Scientist: A tryptophan sits amid the helices of this site, on a helix-turn-helix domain protein from Gammaproteobacteria. Our binder is a nanobody, and both chains are numbered sequentially, with no antibody scheme.

Target: IPADPLVGIHEHPAQPWSLESLAARAGMSRSAFARSFHDTVGCTPGQYLQDWRIALVQRGLRQGRPLKQLADEVGYAGEAALSRAFKAQVGHSPRMWRKSSL

Starting nanobody: QVQLQESGGGLVQPGGSLRLSCAASGDVLDVFLMGWYRQSPGKQRELVATINVGGHTHHVYSVKGRFTISRENAKNAWYLQMNSLKPEDTGVYYCHAKTLDSENSWGQGTQVTVSS

The two are predicted to dock like this:
């Protein structure tokens, strides 16, 4: 699997990564990168990025950090955008999830 | 550090079923991606299935429809339900975890043998 795109996502989650920019970092065409990533990582690059961002938010919420700060740190346009993505992926709003994980 | 322990392997006839379990301990709240890989003699370790903390799953084509990865957050465990087993599924199955600190952890493996 291409190591540089994963390092980019992990170290710079807030960067507005695209399939094109990740593929360029891997030195591959868009289609070749998408196929290679899916075959070796088990999900699409976009799904991986979203899952990574949400996992970082979950860790931050467990640490008591404010949602607005977390949204900025992982690349969501604001608290509302993060809340929608979080609920869609996790099944609960960030505030409800925090209550159940305390 | 995350430690992983597989269980549930064994000998089974073609068409049979097995359920593999992976129990995680240590820094389990840092686990981001969970998976199963397998390795036949003389071959490289290959992906079988993954599930992440968001609940998104992926199964490689050769097992899709027959194997199902799942997880149980309360027990820090994930599972591979293997149905309709074929001789080509024979191998050592390893559970795998990737953390938010980008560390990879592997179990020691459990043998699955599908033989008539």
């Amino acid at each position: 699997i291409p190591a540089d795109p994963l390092v980019g996502i992990h170290e710079h989650p807030a960067q507005p990564w695209s399939l094109e920019s990740l593929a360029a970092r891997a030195g591959m065409s868009r289609s070749a990168f998408a196929r290679s990533f899916h075959d070796t990582v088990g999900c699409t690059p976009g799904q991986y990025l979203q899952d990574w961002r949400i996992a970082l938010v979950q860790r931050g919420l467990r640490q008591g950090r404010p949602l607005k700060q977390l949204a900025d740190e992982v690349g969501y346009a604001g608290e509302a955008a993060l809340s929608r993505a979080f609920k869609a992926q996790v099944g609960h709003s960030p505030r409800m999830w925090r209550k159940s994980s305390l | 550090q995350v430690q992983l322990q597989e269980s549930g392997g064994g000998l089974v006839q073609p068409g049979g079923s097995l359920r593999l379990s992976c129990a995680a301990s240590g820094d389990v709240l840092d686990v981001f991606l969970m998976g199963w890989y397998r390795q036949s003699p003389g071959k490289q370790r290959e992906l079988v299935a993954t599930i992440n903390v968001g609940g998104h799953t992926h199964h490689v084509y050769s097992v899709k429809g027959r194997f199902t990865i799942s997880r149980e957050n309360a027990k820090n465990a994930w599972y591979l339900q293997m149905n309709s087993l074929k001789p080509e599924d024979t191998g050592v199955y390893y559970c795998h975890a990737k953390t938010l600190d980008s560390e990879n952890s592997w179990g020691q493996g459990t043998q699955v043998t599908v033989s008539s």

Colleague: That is the target's Trp52, with Tyr48, Asp51, Ala55 and Arg59 nearby. Every structure and outcome we discuss is computed, and none is measured.

Scientist: Substitutions are all in the nanobody, and each mutant faces the current lead, initially the starting design. What does Asp30Trp do? This CDR1 aspartate only grazes the target's Arg59.

Colleague: It is predicted to weaken binding sharply, leaving no reliable pose. So faint a contact hardly explains that, though bulk or lost charge may matter.

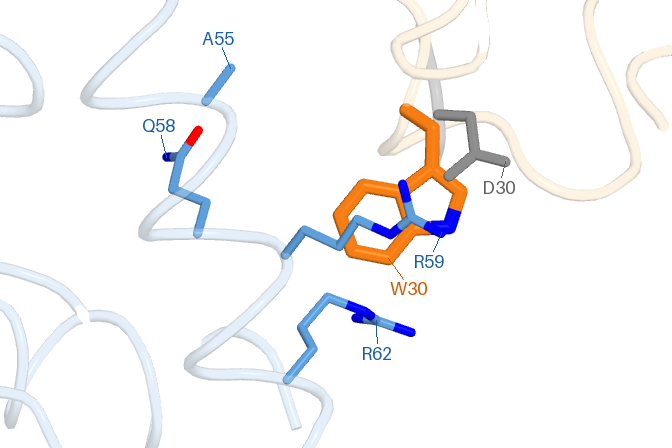
Asp30Trp near the target's Arg59 and Arg62, with the old side chain gray, the new one orange and target residues blue. Throughout, dashed lines are the polar contacts of just the one model drawn; the text counts only contacts that most of the models share.

Scientist: And Phe32Leu + Ser102Arg? Phe32 rests against the target's Tyr48, Asp51, Trp52 and Ala55, while Ser102 brushes its His10 and Trp52.

Colleague: The pair is predicted to diminish binding greatly, and the nanobody's position becomes uncertain. Losing the ring could be responsible, but so could adding arginine.

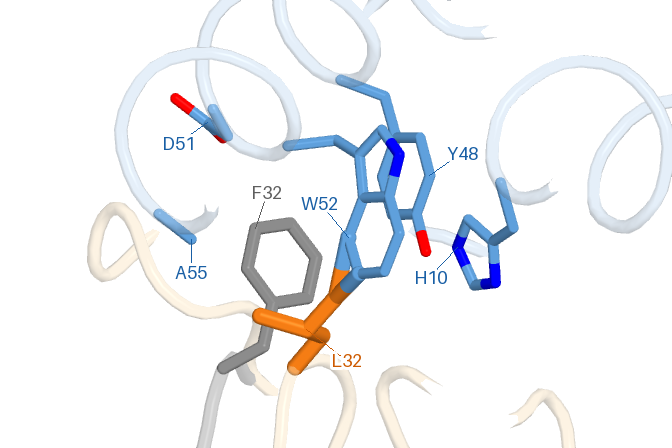
Phe32Leu beside the target's Tyr48, Asp51, Trp52 and Ala55.

Scientist: In CDR3, Asp101 forms a salt bridge with the target's Arg59. How does Asp101Trp fare?

Colleague: Predicted binding weakens severely, with no dependable placement. Tryptophan cannot pair charges with arginine, which is a likely cause.

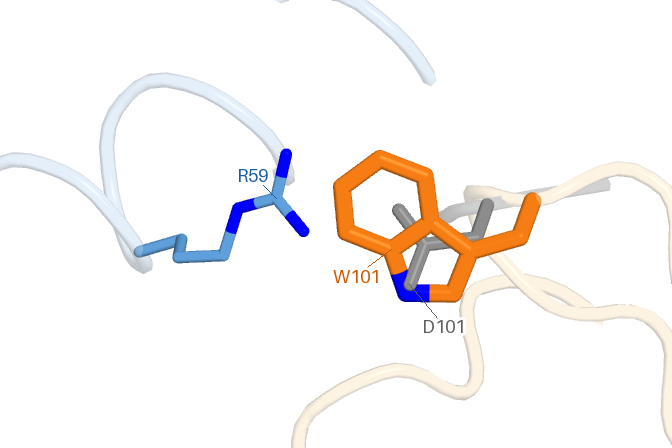
Asp101Trp, overlaid on the earlier pose, by the target's Arg59.

Scientist: What about Leu100Trp + Asp101Glu? Beside that salt bridge, Leu100 nestles among the target's Trp52, Ala55, Leu56 and Arg59.

Colleague: This is predicted to weaken binding drastically, and no clear pose emerges. The charge survives, but either larger side chain might spoil the fit.

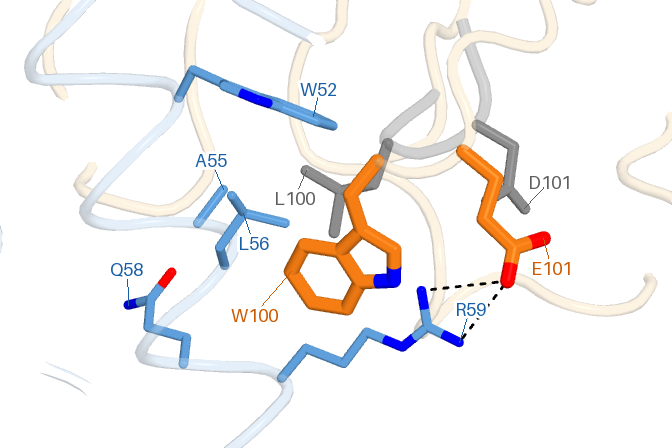
Leu100Trp + Asp101Glu against the target's Trp52, Ala55, Leu56 and Arg59.

Scientist: In CDR2, Asn52 hydrogen-bonds to the target's Asp51, and Val53 skims its Ala55. What comes of Asn52Gln + Val53Ser?

Colleague: Together they are predicted to boost binding greatly, making this the current lead. Gln52 lies against the target's Tyr48. Its Asp51 now accepts hydrogen bonds from our Ser53 and Gly54 backbone, instead of Asn52 and His56. The loop may sit better around that carboxylate, though neither substitution can be credited alone.

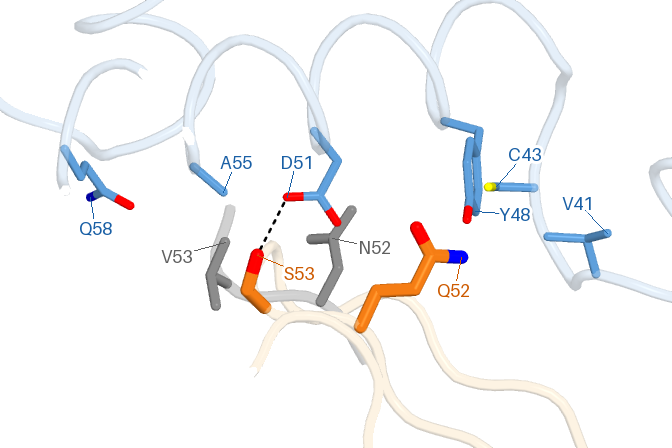
Asn52Gln + Val53Ser near the target's Tyr48, Asp51 and Ala55.

Scientist: How about Thr99Asn + Leu100Val? Thr99 just reaches the target's Trp52, which Leu100 also contacts.

Colleague: Binding is predicted to diminish steeply, without a credible pose. Valine may be too short for leucine's hydrophobic patch, although Asn99 could contribute.

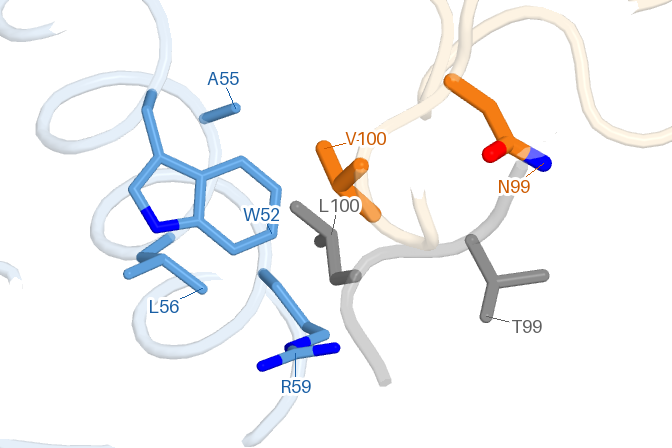
Thr99Asn + Leu100Val by the target's Trp52, Ala55 and Leu56.

Scientist: Take Phe32His + Ser53Tyr, changing the ring beside the target's Trp52 and the serine bonded to its Asp51.

Colleague: That mutant is predicted to weaken binding heavily and has no settled pose. Histidine may be too polar, or tyrosine too bulky.

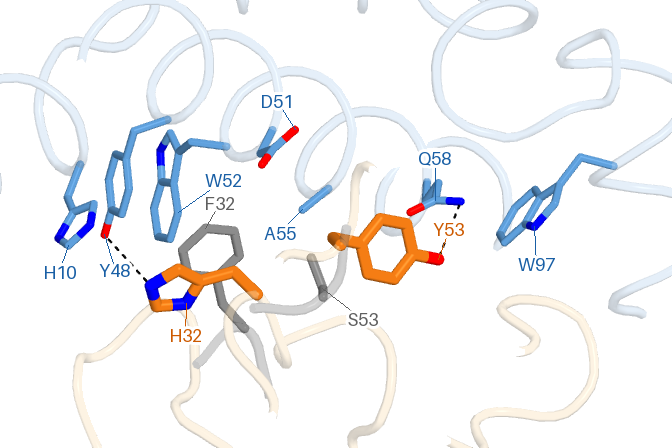
Phe32His + Ser53Tyr around the target's Tyr48, Asp51 and Trp52.

Scientist: Our His56 now leans on the target's Cys43 and Gln47. What happens with His56Tyr?

Colleague: It is predicted to strengthen binding and becomes the current lead. Tyr56 keeps both contacts and reaches the target's Asp51, whose hydrogen bond from our Ser53 gives way to one from Gln52. The larger ring probably covers this surface better.

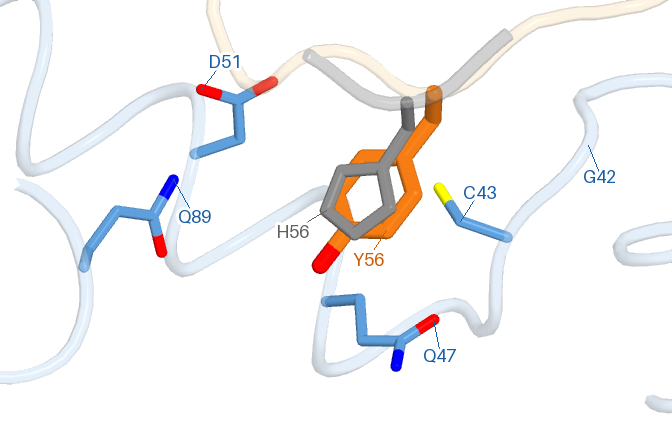
His56Tyr with the target's Cys43, Gln47 and Asp51.

Scientist: And Phe32Leu + Thr99Ser? Both original residues meet the target's Trp52, the threonine only marginally.

Colleague: They are predicted to diminish binding sharply, and the pose is unresolved. Phe32Leu is the likelier cause given its contacts, but it again has company.

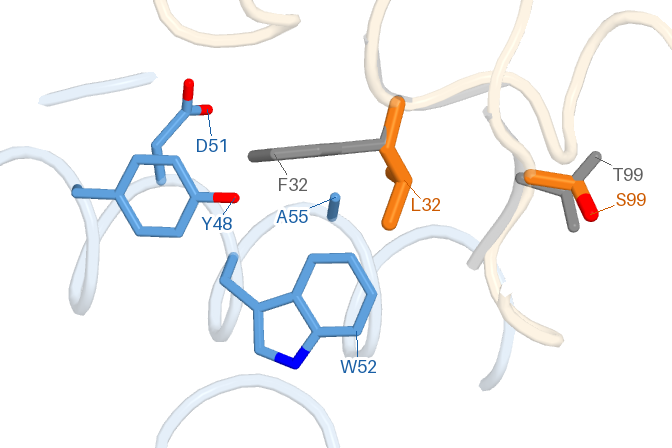
Phe32Leu + Thr99Ser, overlaid on the earlier pose, near the target's Tyr48 and Trp52.

Scientist: What does Phe32Thr do alone, where the ring meets the target's Tyr48 and Trp52?

Colleague: It is predicted to weaken binding greatly, with no trustworthy pose. Small, polar threonine presumably cannot fill the space beside those aromatics.

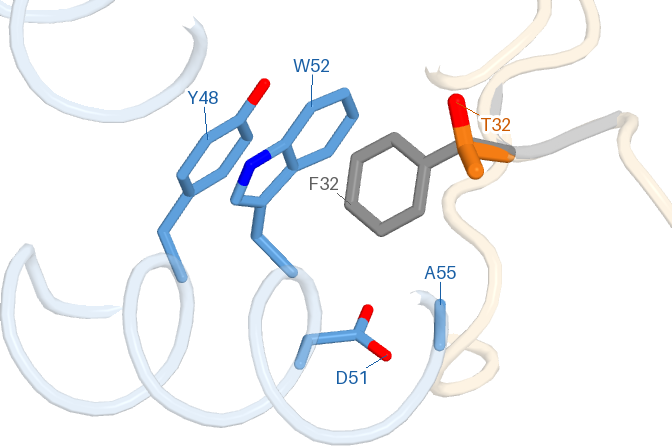
Phe32Thr, overlaid on the earlier pose, by the target's Tyr48, Trp52 and Ala55.

Scientist: What of Leu100Tyr, where leucine lies against the target's Trp52, Ala55, Leu56 and Arg59?

Colleague: Predicted binding diminishes drastically, and no convincing placement remains. This patch seems selective about shape, and a rigid ring may not fit.

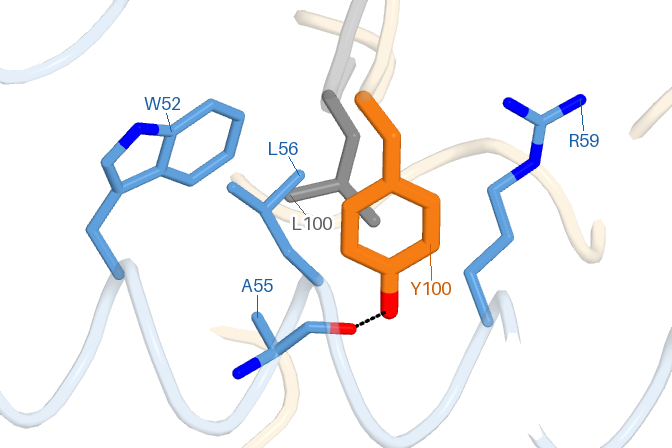
Leu100Tyr among the target's Trp52, Ala55, Leu56 and Arg59.

Scientist: Consider Leu29Tyr + His58Ser. Leu29 touches the target's Arg62 and bonds to it through the backbone. His58 hydrogen-bonds to the target's Asp39 and Thr40 backbone and contacts its Thr40 and Val41.

Colleague: Binding is predicted to stay about the same, so the current lead stands. Tyr29 still rests on the target's Arg62, without the bond, and Ser58 keeps only the bond to its Thr40. The lost contacts may matter little, or the substitutions may offset each other.

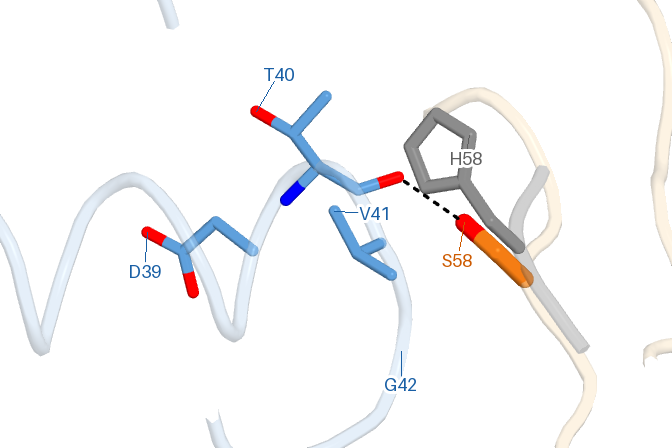
His58Ser alongside the target's Asp39, Thr40 and Val41.

Scientist: How does Gln52Asn + Gly54Glu fare? Gln52 and the Gly54 backbone both bond to the target's Asp51, and Gln52 also touches its Tyr48.

Colleague: The pair is predicted to weaken binding substantially. Asn52 keeps the bond but leaves the target's Tyr48, while Glu54 trades its bond for contact with the target's Gln89. Our Tyr56 and His58 lose contacts too, suggesting the loop shifts, perhaps from crowding or charge repulsion.

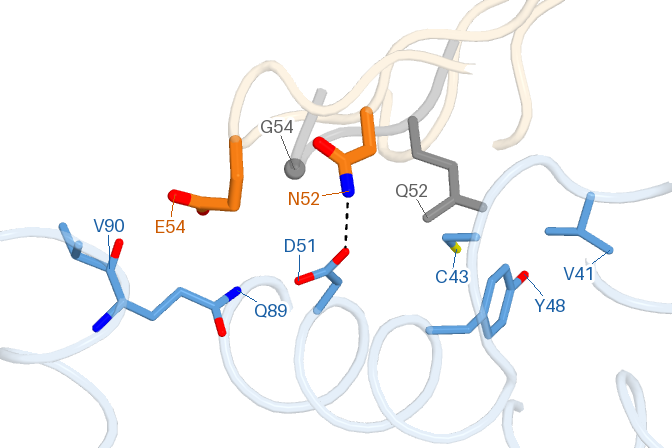
Gln52Asn + Gly54Glu near the target's Tyr48, Asp51 and Gln89.

Scientist: And Phe32Leu by itself, against the target's Tyr48, Asp51, Trp52 and Ala55?

Colleague: Even alone, it is predicted to diminish binding severely, leaving the pose in doubt. Hydrophobicity appears insufficient here, and the broad, flat ring probably matters.

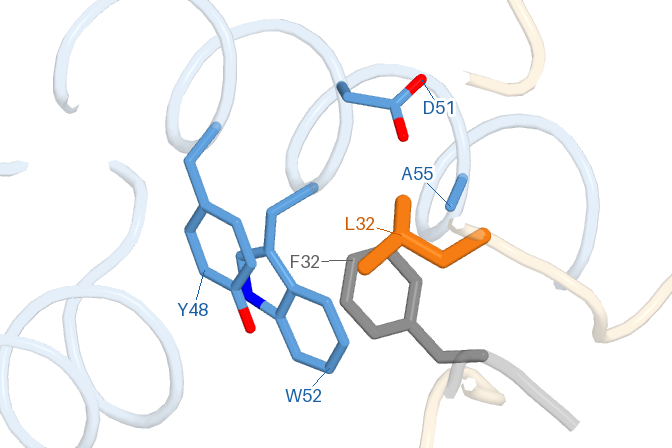
Phe32Leu facing the target's Tyr48, Asp51, Trp52 and Ala55.

Scientist: What about Met34Val + His58Asn? Met34 has no lasting target contact, while His58 lies along the target's Asp39, Thr40 and Val41.

Colleague: This mutant is predicted to boost binding and takes over as the current lead. Asn58 bonds to the target's Thr40 backbone and touches its Val41 and Gly42, dropping the Asp39 bond. A compact amide may suit that helix end, but Val34, also without steady contact, could help indirectly.

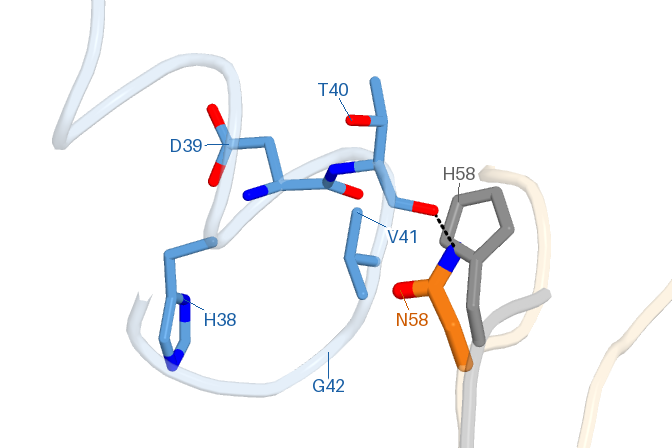
His58Asn beside the target's Thr40, Val41 and Gly42.

Scientist: Gly54Leu + Asp101Ser changes the residue whose backbone bonds to the target's Asp51 and the one paired with its Arg59. What follows?

Colleague: It is predicted to weaken binding greatly. Leu54 merely presses on the target's Asp51, and our Gln52 loses its bond there too. Ser101 scarcely reaches the target's Arg59, which pairs with our Asp30 instead. Either disruption could account for the drop.

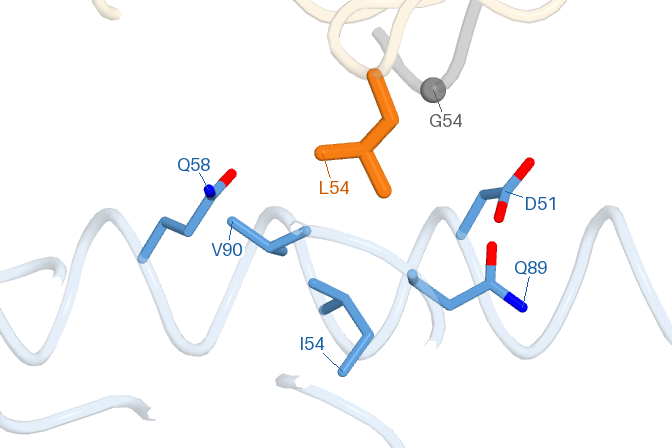
Gly54Leu near the target's Asp51 and Gln89.

Scientist: And Leu29Trp, where leucine touches and bonds to the target's Arg62?

Colleague: Predicted binding is essentially unchanged, so the current lead keeps leucine. Trp29 contacts the target's Arg62 without the backbone bond, and our Asp30 gains a salt bridge to its Arg59. There seems to be room here for large rings.

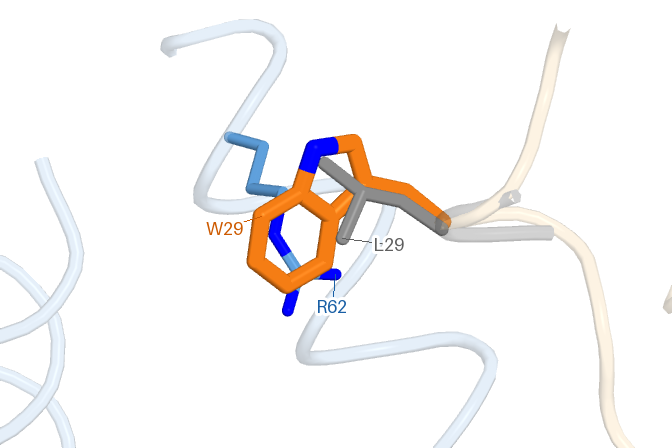
Leu29Trp against the target's Arg62.

Scientist: What about Leu29Ile + Leu100Ile, at the target's Arg62 and its Trp52 patch respectively?

Colleague: They are predicted to diminish binding sharply, with no reliable pose. Since position 29 accepts other shapes, isoleucine's branching near the backbone more likely hurts at 100, though that is not isolated.

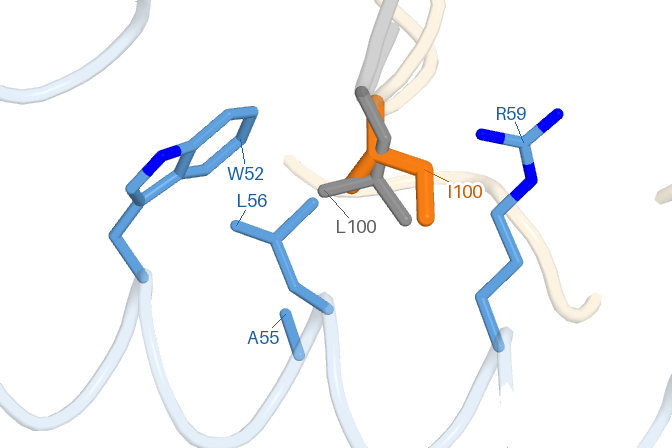
Leu100Ile by the target's Trp52, Ala55, Leu56 and Arg59.

Scientist: And Gly54Asn + Lys98His? Gly54 bonds to the target's Asp51, and Lys98 lies against its His10.

Colleague: Binding is predicted to weaken considerably. His98 bonds to the target's His10 and touches its Trp52, and our Asp30 pairs with its Arg59. However, neither Asn54 nor Gln52 bonds to the target's Asp51. Every Gly54 replacement loses the backbone bond, suggesting little room for a side chain, though each comes with another substitution.

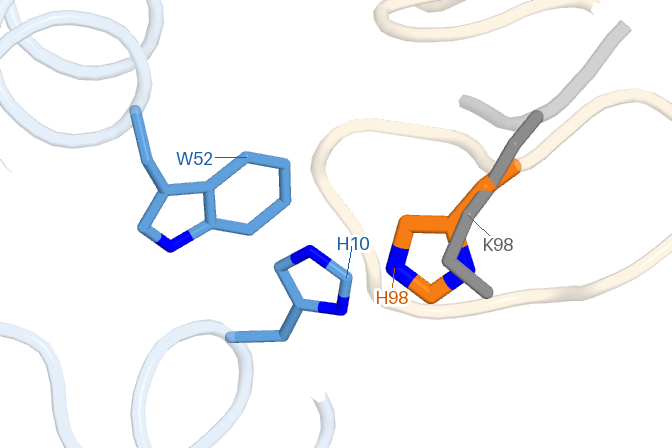
Lys98His with the target's His10 and Trp52.

Scientist: Which design comes out best overall?

Colleague: The one carrying Met34Val + Asn52Gln + Val53Ser + His56Tyr + His58Asn. It is predicted to bind far more strongly than the start, with a confidently modelled interface.

Final nanobody: QVQLQESGGGLVQPGGSLRLSCAASGDVLDVFLVGWYRQSPGKQRELVATIQSGGYTNHVYSVKGRFTISRENAKNAWYLQMNSLKPEDTGVYYCHAKTLDSENSWGQGTQVTVSS

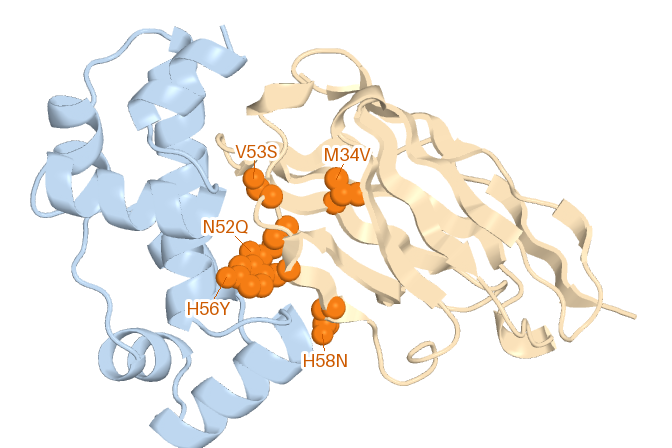
The final complex, with the target pale blue, the nanobody pale orange and changed side chains as orange spheres.

Scientist: So what does this target want from a binder?

Colleague: The predictions favor a phenylalanine at 32 and a leucine at 100 around the target's Trp52 and Ala55, with Asp101 opposite its Arg59. In CDR2, they favor Gln52 and the Gly54 backbone donating hydrogen bonds to the target's Asp51, Tyr56 covering its Cys43 and Gln47, and a polar residue such as Asn58 meeting its Thr40 backbone. Our Leu29 and Lys98 add contacts with the target's Arg62 and His10, and position 29 tolerates aromatics. The predictions argue against shrinking Phe32, reshaping Leu100, putting tryptophan at 30 or 101 and, less certainly, giving position 54 a side chain.